# Designing a minibinder against a probable uroporphyrin-III C-methyltransferase

The target was a probable uroporphyrin-III C-methyltransferase, or possibly one domain of it.

Target sequence: MNYEIVLKRVYSAFEEDDGARVLVDRLWPRGKERASLALTDWYRDAAPSSSLRRDYHQDKISEASFQARYRLELKESDDALLPLMRYARQGKLTLLTASRQLDHSHLPILREAVLGALDLEDRADQEPASSPCFLNSSSKGSE

Starting binder: MELVKEVEKNGVTFRIIKILDENGEVESLDVIAEVKENGEERIFRRSFPARLAKFQEPAVRYFLRKFGLYRLAKKKGVFEEILQ

This is the structural model for those sequences.
Amino acid sequence: MNYEIVLKRVYSAFEEDDGARVLVDRLWPRGKERASLALTDWYRDAAPSSSLRRDYHQDKISEASFQARYRLELKESDDALLPLMRYARQGKLTLLTASRQLDHSHLPILREAVLGALDLEDRADQEPASSPCFLNSSSKGSE
Amino acid sequence: MELVKEVEKNGVTFRIIKILDENGEVESLDVIAEVKENGEERIFRRSFPARLAKFQEPAVRYFLRKFGLYRLAKKKGVFEEILQ
Repeated sequence: MNYEIVLKRVYSAFEEDDGARVLVDRLWPRGKERASLALTDWYRDAAPSSSLRRDYHQDKISEASFQARYRLELKESDDALLPLMRYARQGKLTLLTASRQLDHSHLPILREAVLGALDLEDRADQEPASSPCFLNSSSKGSE
Repeated sequence: MELVKEVEKNGVTFRIIKILDENGEVESLDVIAEVKENGEERIFRRSFPARLAKFQEPAVRYFLRKFGLYRLAKKKGVFEEILQ
């Protein structure tokens, strides 16, 4: 399955083909009215915790430490990915953040987590209702 | 509580229920599987936060993956019906 998950700053221009536009920040973007953002959802549960965001923003931890802690937060509440997975299955998903630099924000990690969870789920969906005996029939070679 | 869906086939019962508070607001979405096989009964249950109550299909897929029930659901013929 191919999924299209795109990252944008919330301050970037709206585009008709953005698909589902989901803001994944805990705080509302300063200076923006909700109607102006054309959001499908403001989904805070997948954003970094307030303490983790604060530690990183205040330079108390490295980017590598932030990434590791955020991945752990996502692992500990991995049902937080479920709405994003649904949006991604329904079409293009555009993840939005007010963060100044997308590549150093939480969104690349979040996209990675959502794609990984979709892959795991799709592989599980593809599992046959198998009989072990069929798997042991290696010598036939037909088909 | 509010029954959203129940599928029973070939010794497996899946239920999706909403647990309601005193005001009738959703408190949680619960997915339950009861599996009767070889004289044994196994029960699997997960409660999802109320905010996920409108994301039932994703919750069921997550449930099946977390408890390793995809193969069983397909084998017992309930897979597509519980995801509708």

Every structure and every change in binding described here came from prediction, not measurement.

1. The first variant changed binder tyrosine 70 to arginine, in the second helix. The tyrosine lay against target Ala124 and Asp125 and hydrogen-bonded to the latter. The variant ranked about level with the starting design, which remained the baseline. Arginine touched the same residues and formed a salt bridge with Asp125, apparently an even trade in this setting.

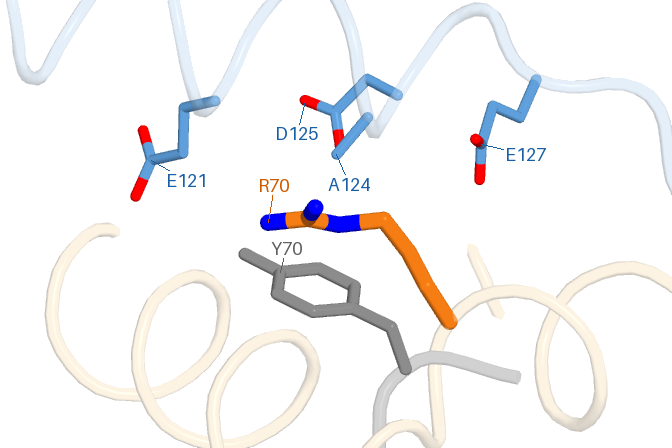
Tyrosine 70 (gray) to arginine (orange), with target Glu121, Ala124, Asp125 and Glu127 in blue. These views use one predicted model apiece and draw its polar contacts as dashes; some don't hold up in repeat predictions, and the text doesn't count them.

2. In the binder's first helix, proline 58 was changed to glutamate. The proline rested against target Leu82 and Arg86. This variant ranked far higher and became the baseline. Glutamate kept both contacts and added a salt bridge to Arg86, so pairing with that positive charge probably drove the gain.

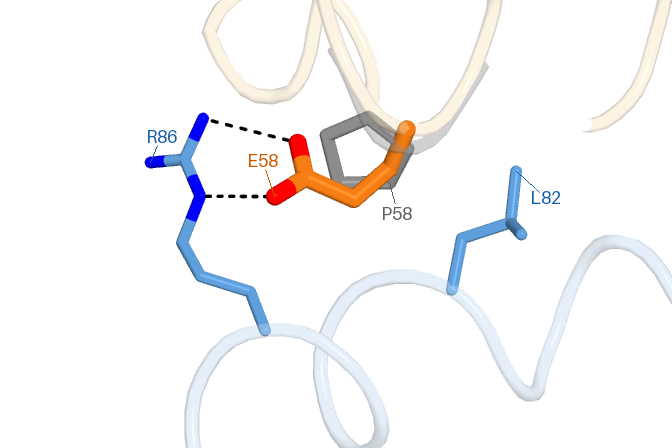
Proline 58 to glutamate, beside target Leu82 and Arg86.

3. Changing binder glutamate 58 to leucine put a nonpolar side chain where the acid had met target Leu82 and Arg86. It ranked far lower, and glutamate stayed. The binder could not be placed reliably on the target, leaving no contacts to interpret, but the result fitted the idea that negative charge mattered here.

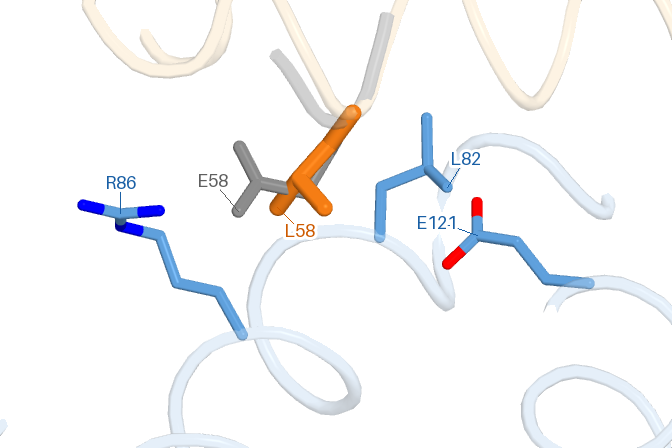
Glutamate 58 to leucine, with target Leu82, Arg86 and Glu121.

4. Two binder substitutions came together: proline 49 to serine in a loop, and arginine 71 to valine in the second helix. The proline grazed target Asp79, while the arginine touched target Ala129 and hydrogen-bonded to its backbone. The pair ranked higher and was carried forward. The binder shifted, and its Val71 settled against target Glu127, Ala129, Ser131 and Cys133, while its Ser49 made no lasting contact. Valine's broader packing may have helped, but neither substitution was tested alone.

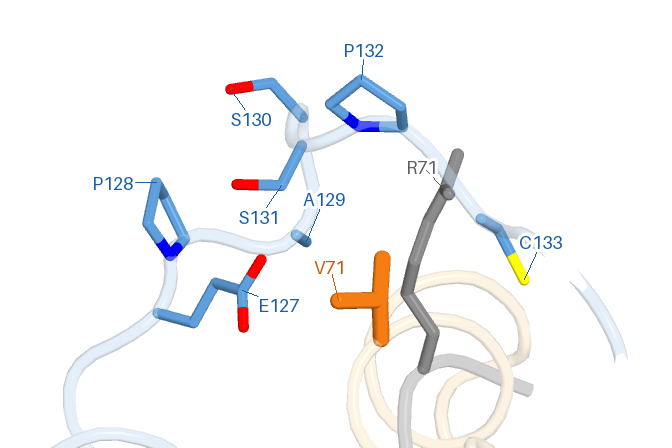
Arginine 71 to valine, along target residues Glu127 to Cys133.

5. On the binder's third strand, glutamate 34, which had no consistent contact with the target, was changed to lysine. The charge reversal ranked higher and joined the baseline. Lysine made no consistent contact either, so the interface did not explain the improvement.

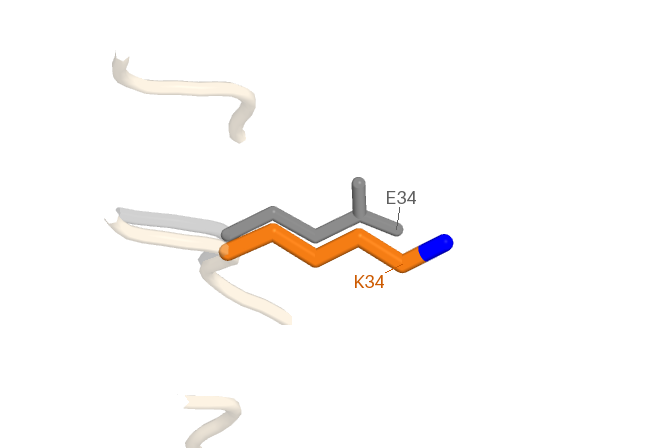
Glutamate 34 to lysine, with no target residue near enough to draw.

6. Binder lysine 75, in the second helix, was changed to arginine. The lysine lay against target Ala129 and Ser130 and hydrogen-bonded to the backbone of Ser131. The ranking hardly moved, and lysine was retained. Arginine bonded to the backbones of both Ala129 and Ser131 but gave up the packing, and the two effects may have cancelled.

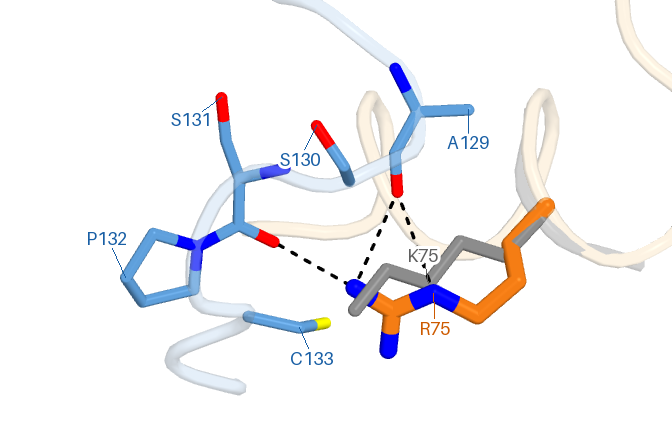
Lysine 75 to arginine, along target residues Ala129 to Cys133.

7. Leucine 52 to histidine altered a binder loop residue nestled against target Asp79, Leu82 and Pro83. The variant ranked far lower and was dropped. Histidine still touched Asp79 and Pro83 and gained a hydrogen bond to the Asp79 backbone, but it lost Leu82. A polar bond was probably poor compensation for that hydrophobic contact.

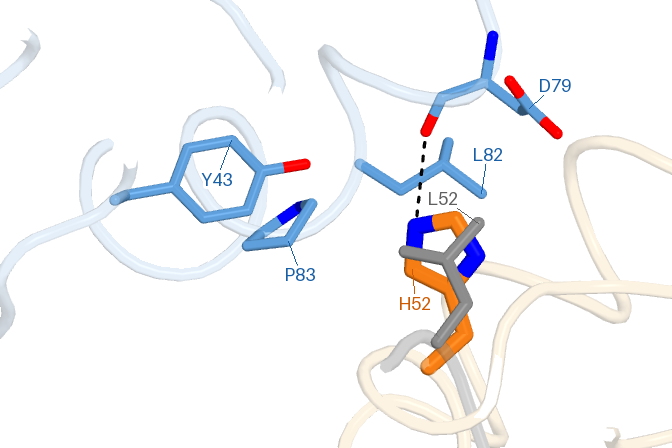
Leucine 52 to histidine, with target Tyr43, Asp79, Leu82 and Pro83.

8. In the binder's second helix, lysine 74 was changed to arginine. The lysine hydrogen-bonded to the backbones of target Ala124, Asp125 and Glu127 and touched Ala129. Arginine ranked far lower, so lysine stayed. Of those bonds, only the one to Asp125 survived, although arginine touched target Pro128 and Ala129. The binder moved, and its Val71 and Lys75 lost contacts too. Lysine's compact charged tip likely fitted a cluster of backbone oxygens that arginine's broad, flat end could not.

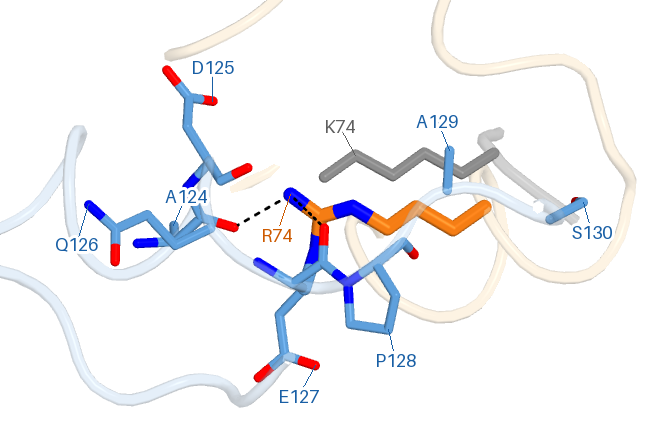
Lysine 74 to arginine, along target residues Ala124 to Ser130.

9. Binder lysine 54, a loop residue whose backbone hydrogen-bonded to target Arg86, was changed to aspartate. The variant ranked much the same and was not adopted. The bond persisted, presumably because a backbone contact depends little on the side chain.

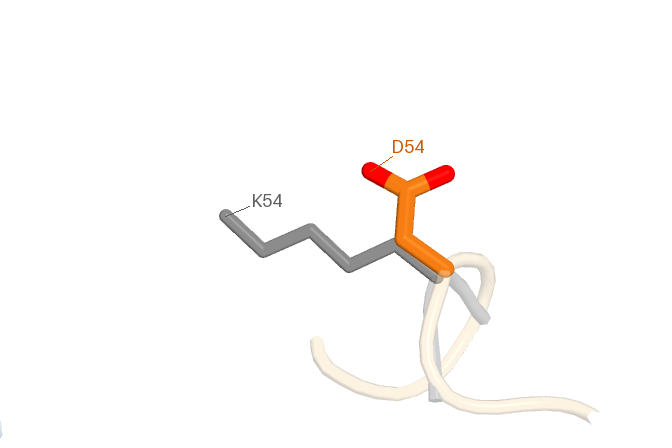
Lysine 54 to aspartate, with no target residue close enough to show.

10. This variant combined tyrosine 70 to arginine with valine 71 to arginine in the binder's second helix. The tyrosine contacted target Ala124 and Asp125, and the valine touched Glu127, Ser131 and Cys133. Together they ranked far lower, and neither was kept. The arginines formed salt bridges to Asp125 and Glu127, respectively, but valine's packing vanished, and binder Arg65 lost its salt bridge to target Glu121. Those losses may have outweighed the new charge pairs, though the blame could not be divided.

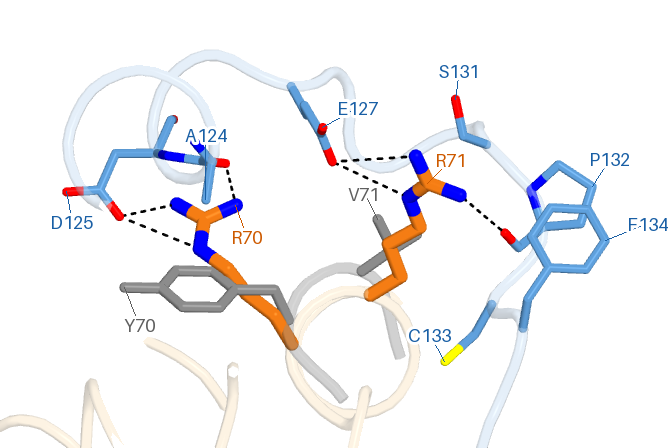
Tyrosine 70 and valine 71 each to arginine, near target Ala124, Asp125, Glu127, Ser131 and Cys133.

11. Binder leucine 52, in contact with target Asp79, Leu82 and Pro83, was changed to arginine. The result ranked far lower, leaving the baseline intact. Arginine made salt bridges to target Asp45 and Asp79 and touched Ala80 and Pro83, but like histidine it missed Leu82. Both results suggested that hydrophobic fit mattered more here than added polar bonds.

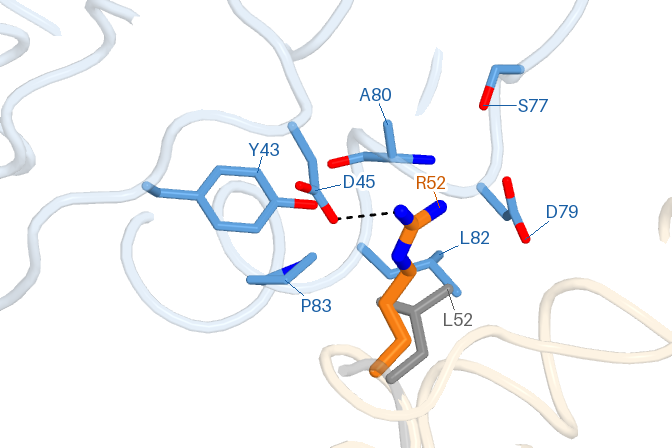
Leucine 52 to arginine, with target Asp45, Asp79, Ala80, Leu82 and Pro83.

12. On the binder's fourth strand, phenylalanine 48 was changed to aspartate. Its ring only brushed target Asp79 and Leu82. This substitution ranked far lower and was discarded. No dependable binding arrangement emerged. An acid near Asp79 could have been repelled, or the ring may have supported the binder's own fold.

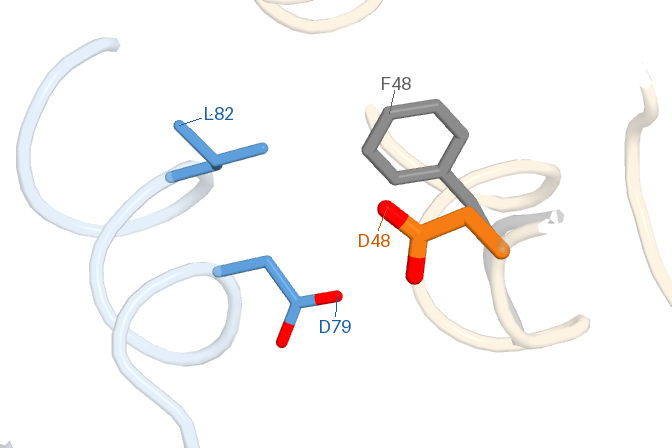
Phenylalanine 48 to aspartate, overlaid on the baseline's pose near target Asp79 and Leu82.

13. Glutamate 37 to asparagine removed a charge from the binder's third strand, at a position without stable target contacts. The ranking was essentially unchanged, and glutamate remained. Asparagine also found no steady partner, consistent with a position that contributed little to the interface.

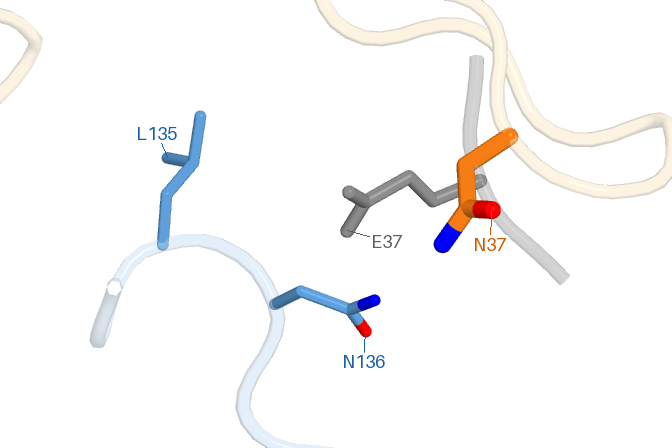
Glutamate 37 to asparagine, with target Leu135 and Asn136.

14. Alanine 59 to glutamate, in the binder's first helix, was paired with leucine 72 to methionine in its second. The alanine lightly touched target Leu82, and the leucine sat against target Cys133 and Leu135. The pair ranked far lower and was set aside. The binder's placement was too uncertain to read contacts. A larger, charged residue near Leu82 or altered packing at position 72 could each have been responsible.

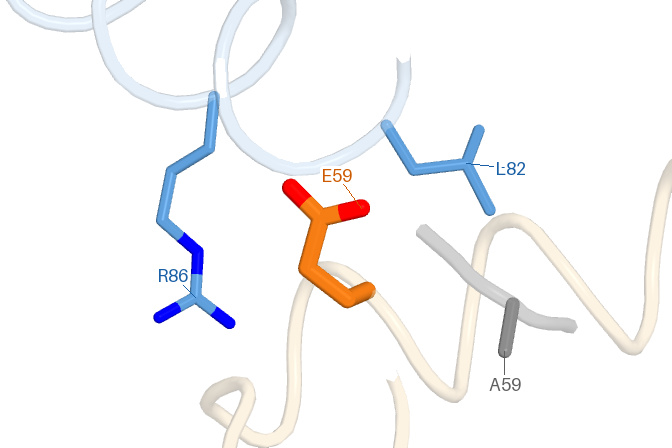
Alanine 59 to glutamate, overlaid on the baseline's pose near target Leu82 and Arg86.

15. Binder phenylalanine 67, a first-helix residue that just reached target Asn136, was changed to tyrosine. It ranked alongside the baseline and was not kept. Tyrosine held no steady target contact, so its extra hydroxyl apparently had little to offer.

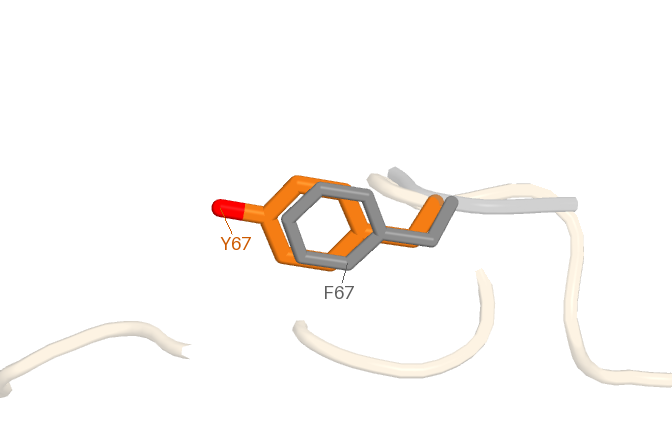
Phenylalanine 67 to tyrosine, with no target residue within drawing range.

16. Binder lysine 54 to glutamate was combined with tyrosine 70 to arginine. The lysine's backbone bonded to target Arg86, and the tyrosine met target Ala124 and Asp125. This variant ranked lower, and the baseline held. The backbone bond survived and arginine formed a salt bridge with Asp125, but the binder shifted, separating its Leu52 from target Asp79 and its Arg65 from target Glu121. Those losses plausibly contributed, though either substitution could have caused them.

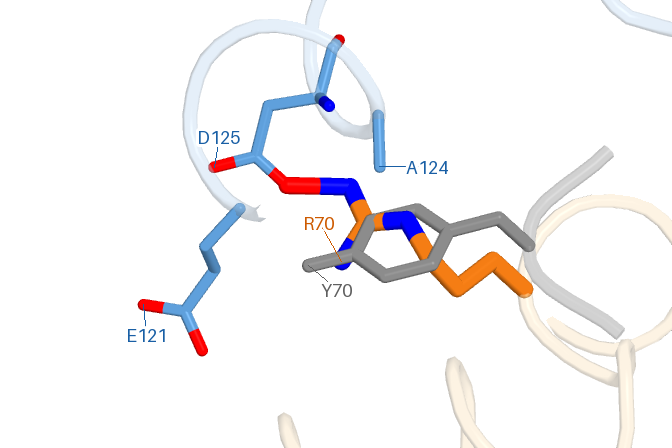
Tyrosine 70 to arginine in the paired variant, with target Glu121, Ala124 and Asp125.

17. Binder tyrosine 70 to arginine was tried alone on the current baseline, again removing the ring that met target Ala124 and Asp125. It ranked far lower, and tyrosine stayed. Arginine touched both and bonded to the Ala124 backbone, but made no salt bridge. Binder Arg65 lost target Glu121, and binder Val71 lost target Glu127. Since the same substitution had been neutral at the start, its cost seemed to depend on the substitutions adopted in between.

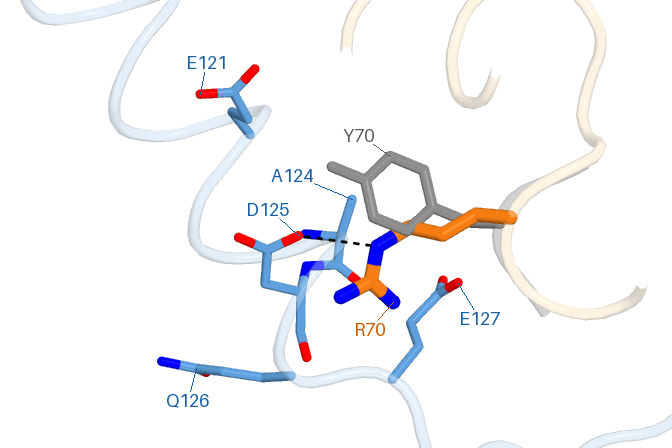
Tyrosine 70 to arginine, with target Glu121 and Ala124 to Glu127.

18. In a binder loop, phenylalanine 55 was changed to tryptophan. The phenylalanine leaned on target Pro83 and Arg86. Tryptophan ranked far lower and was rejected. It kept both contacts and reached target Tyr87, but binder Lys54 lost its backbone bond to Arg86, and binder Arg65 parted from target Glu121. The larger ring probably disturbed the surrounding fit.

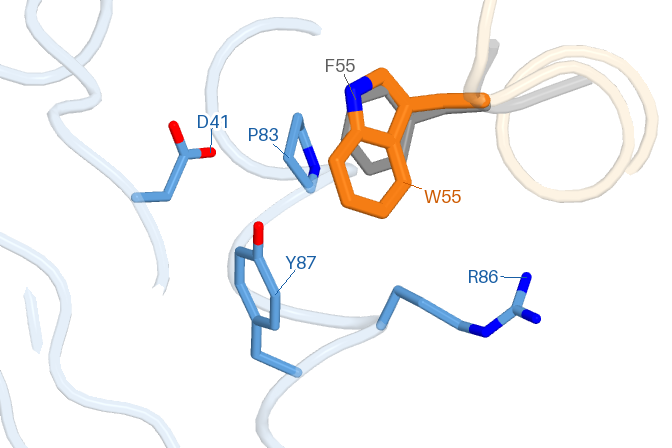
Phenylalanine 55 to tryptophan, with target Asp41, Pro83, Arg86 and Tyr87.

The best design was variant 5, carrying glutamate 34 to lysine, proline 49 to serine, proline 58 to glutamate and arginine 71 to valine. It ranked far higher than the start, with a confidently predicted interface.

Final binder: MELVKEVEKNGVTFRIIKILDENGEVESLDVIAKVKENGEERIFRRSFSARLAKFQEEAVRYFLRKFGLYVLAKKKGVFEEILQ

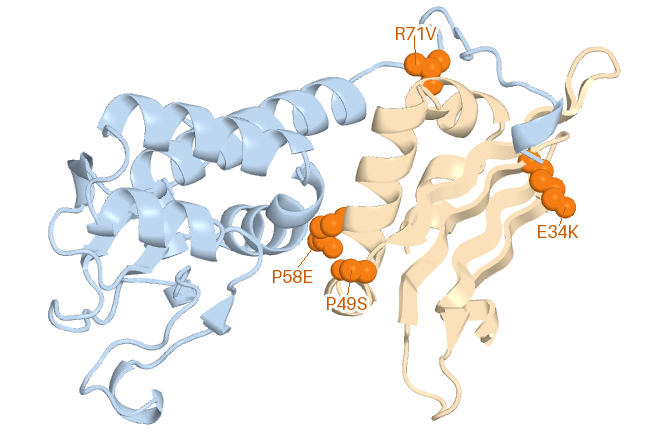
The final complex, with the target pale blue, the binder pale orange and side chains that differ from the start as orange spheres.

The predictions favored a binder that engaged two main regions of the target. Along target Asp78 to Arg86, they preferred an acid at binder position 58 to pair with Arg86, hydrophobic leucine at 52, and phenylalanine over tryptophan at 55. Binder Arg46 and Tyr62 also contacted this stretch, and binder Arg51 paired with target Asp45, but these were never varied.

Along target Glu121 to Leu135, the favored binder offered tyrosine at 70, nonpolar valine and leucine at 71 and 72, and lysine at 74 to bond with the target backbone. The evidence for 71 and 72 came only from paired substitutions, while position 75 accepted lysine or arginine. Binder Arg61 and Arg65 paired with target Asp125 and Glu121, respectively, and many lower-ranked variants lost contact between Arg65 and Glu121.

The predictions disfavored histidine or arginine at binder position 52, aspartate at 48, leucine at 58, arginine at 74 and, in the improved design, arginine at 70. An added salt bridge was favored at 58, where it preserved the existing packing, but new charge pairs did not rescue variants that gave up well-fitted contacts.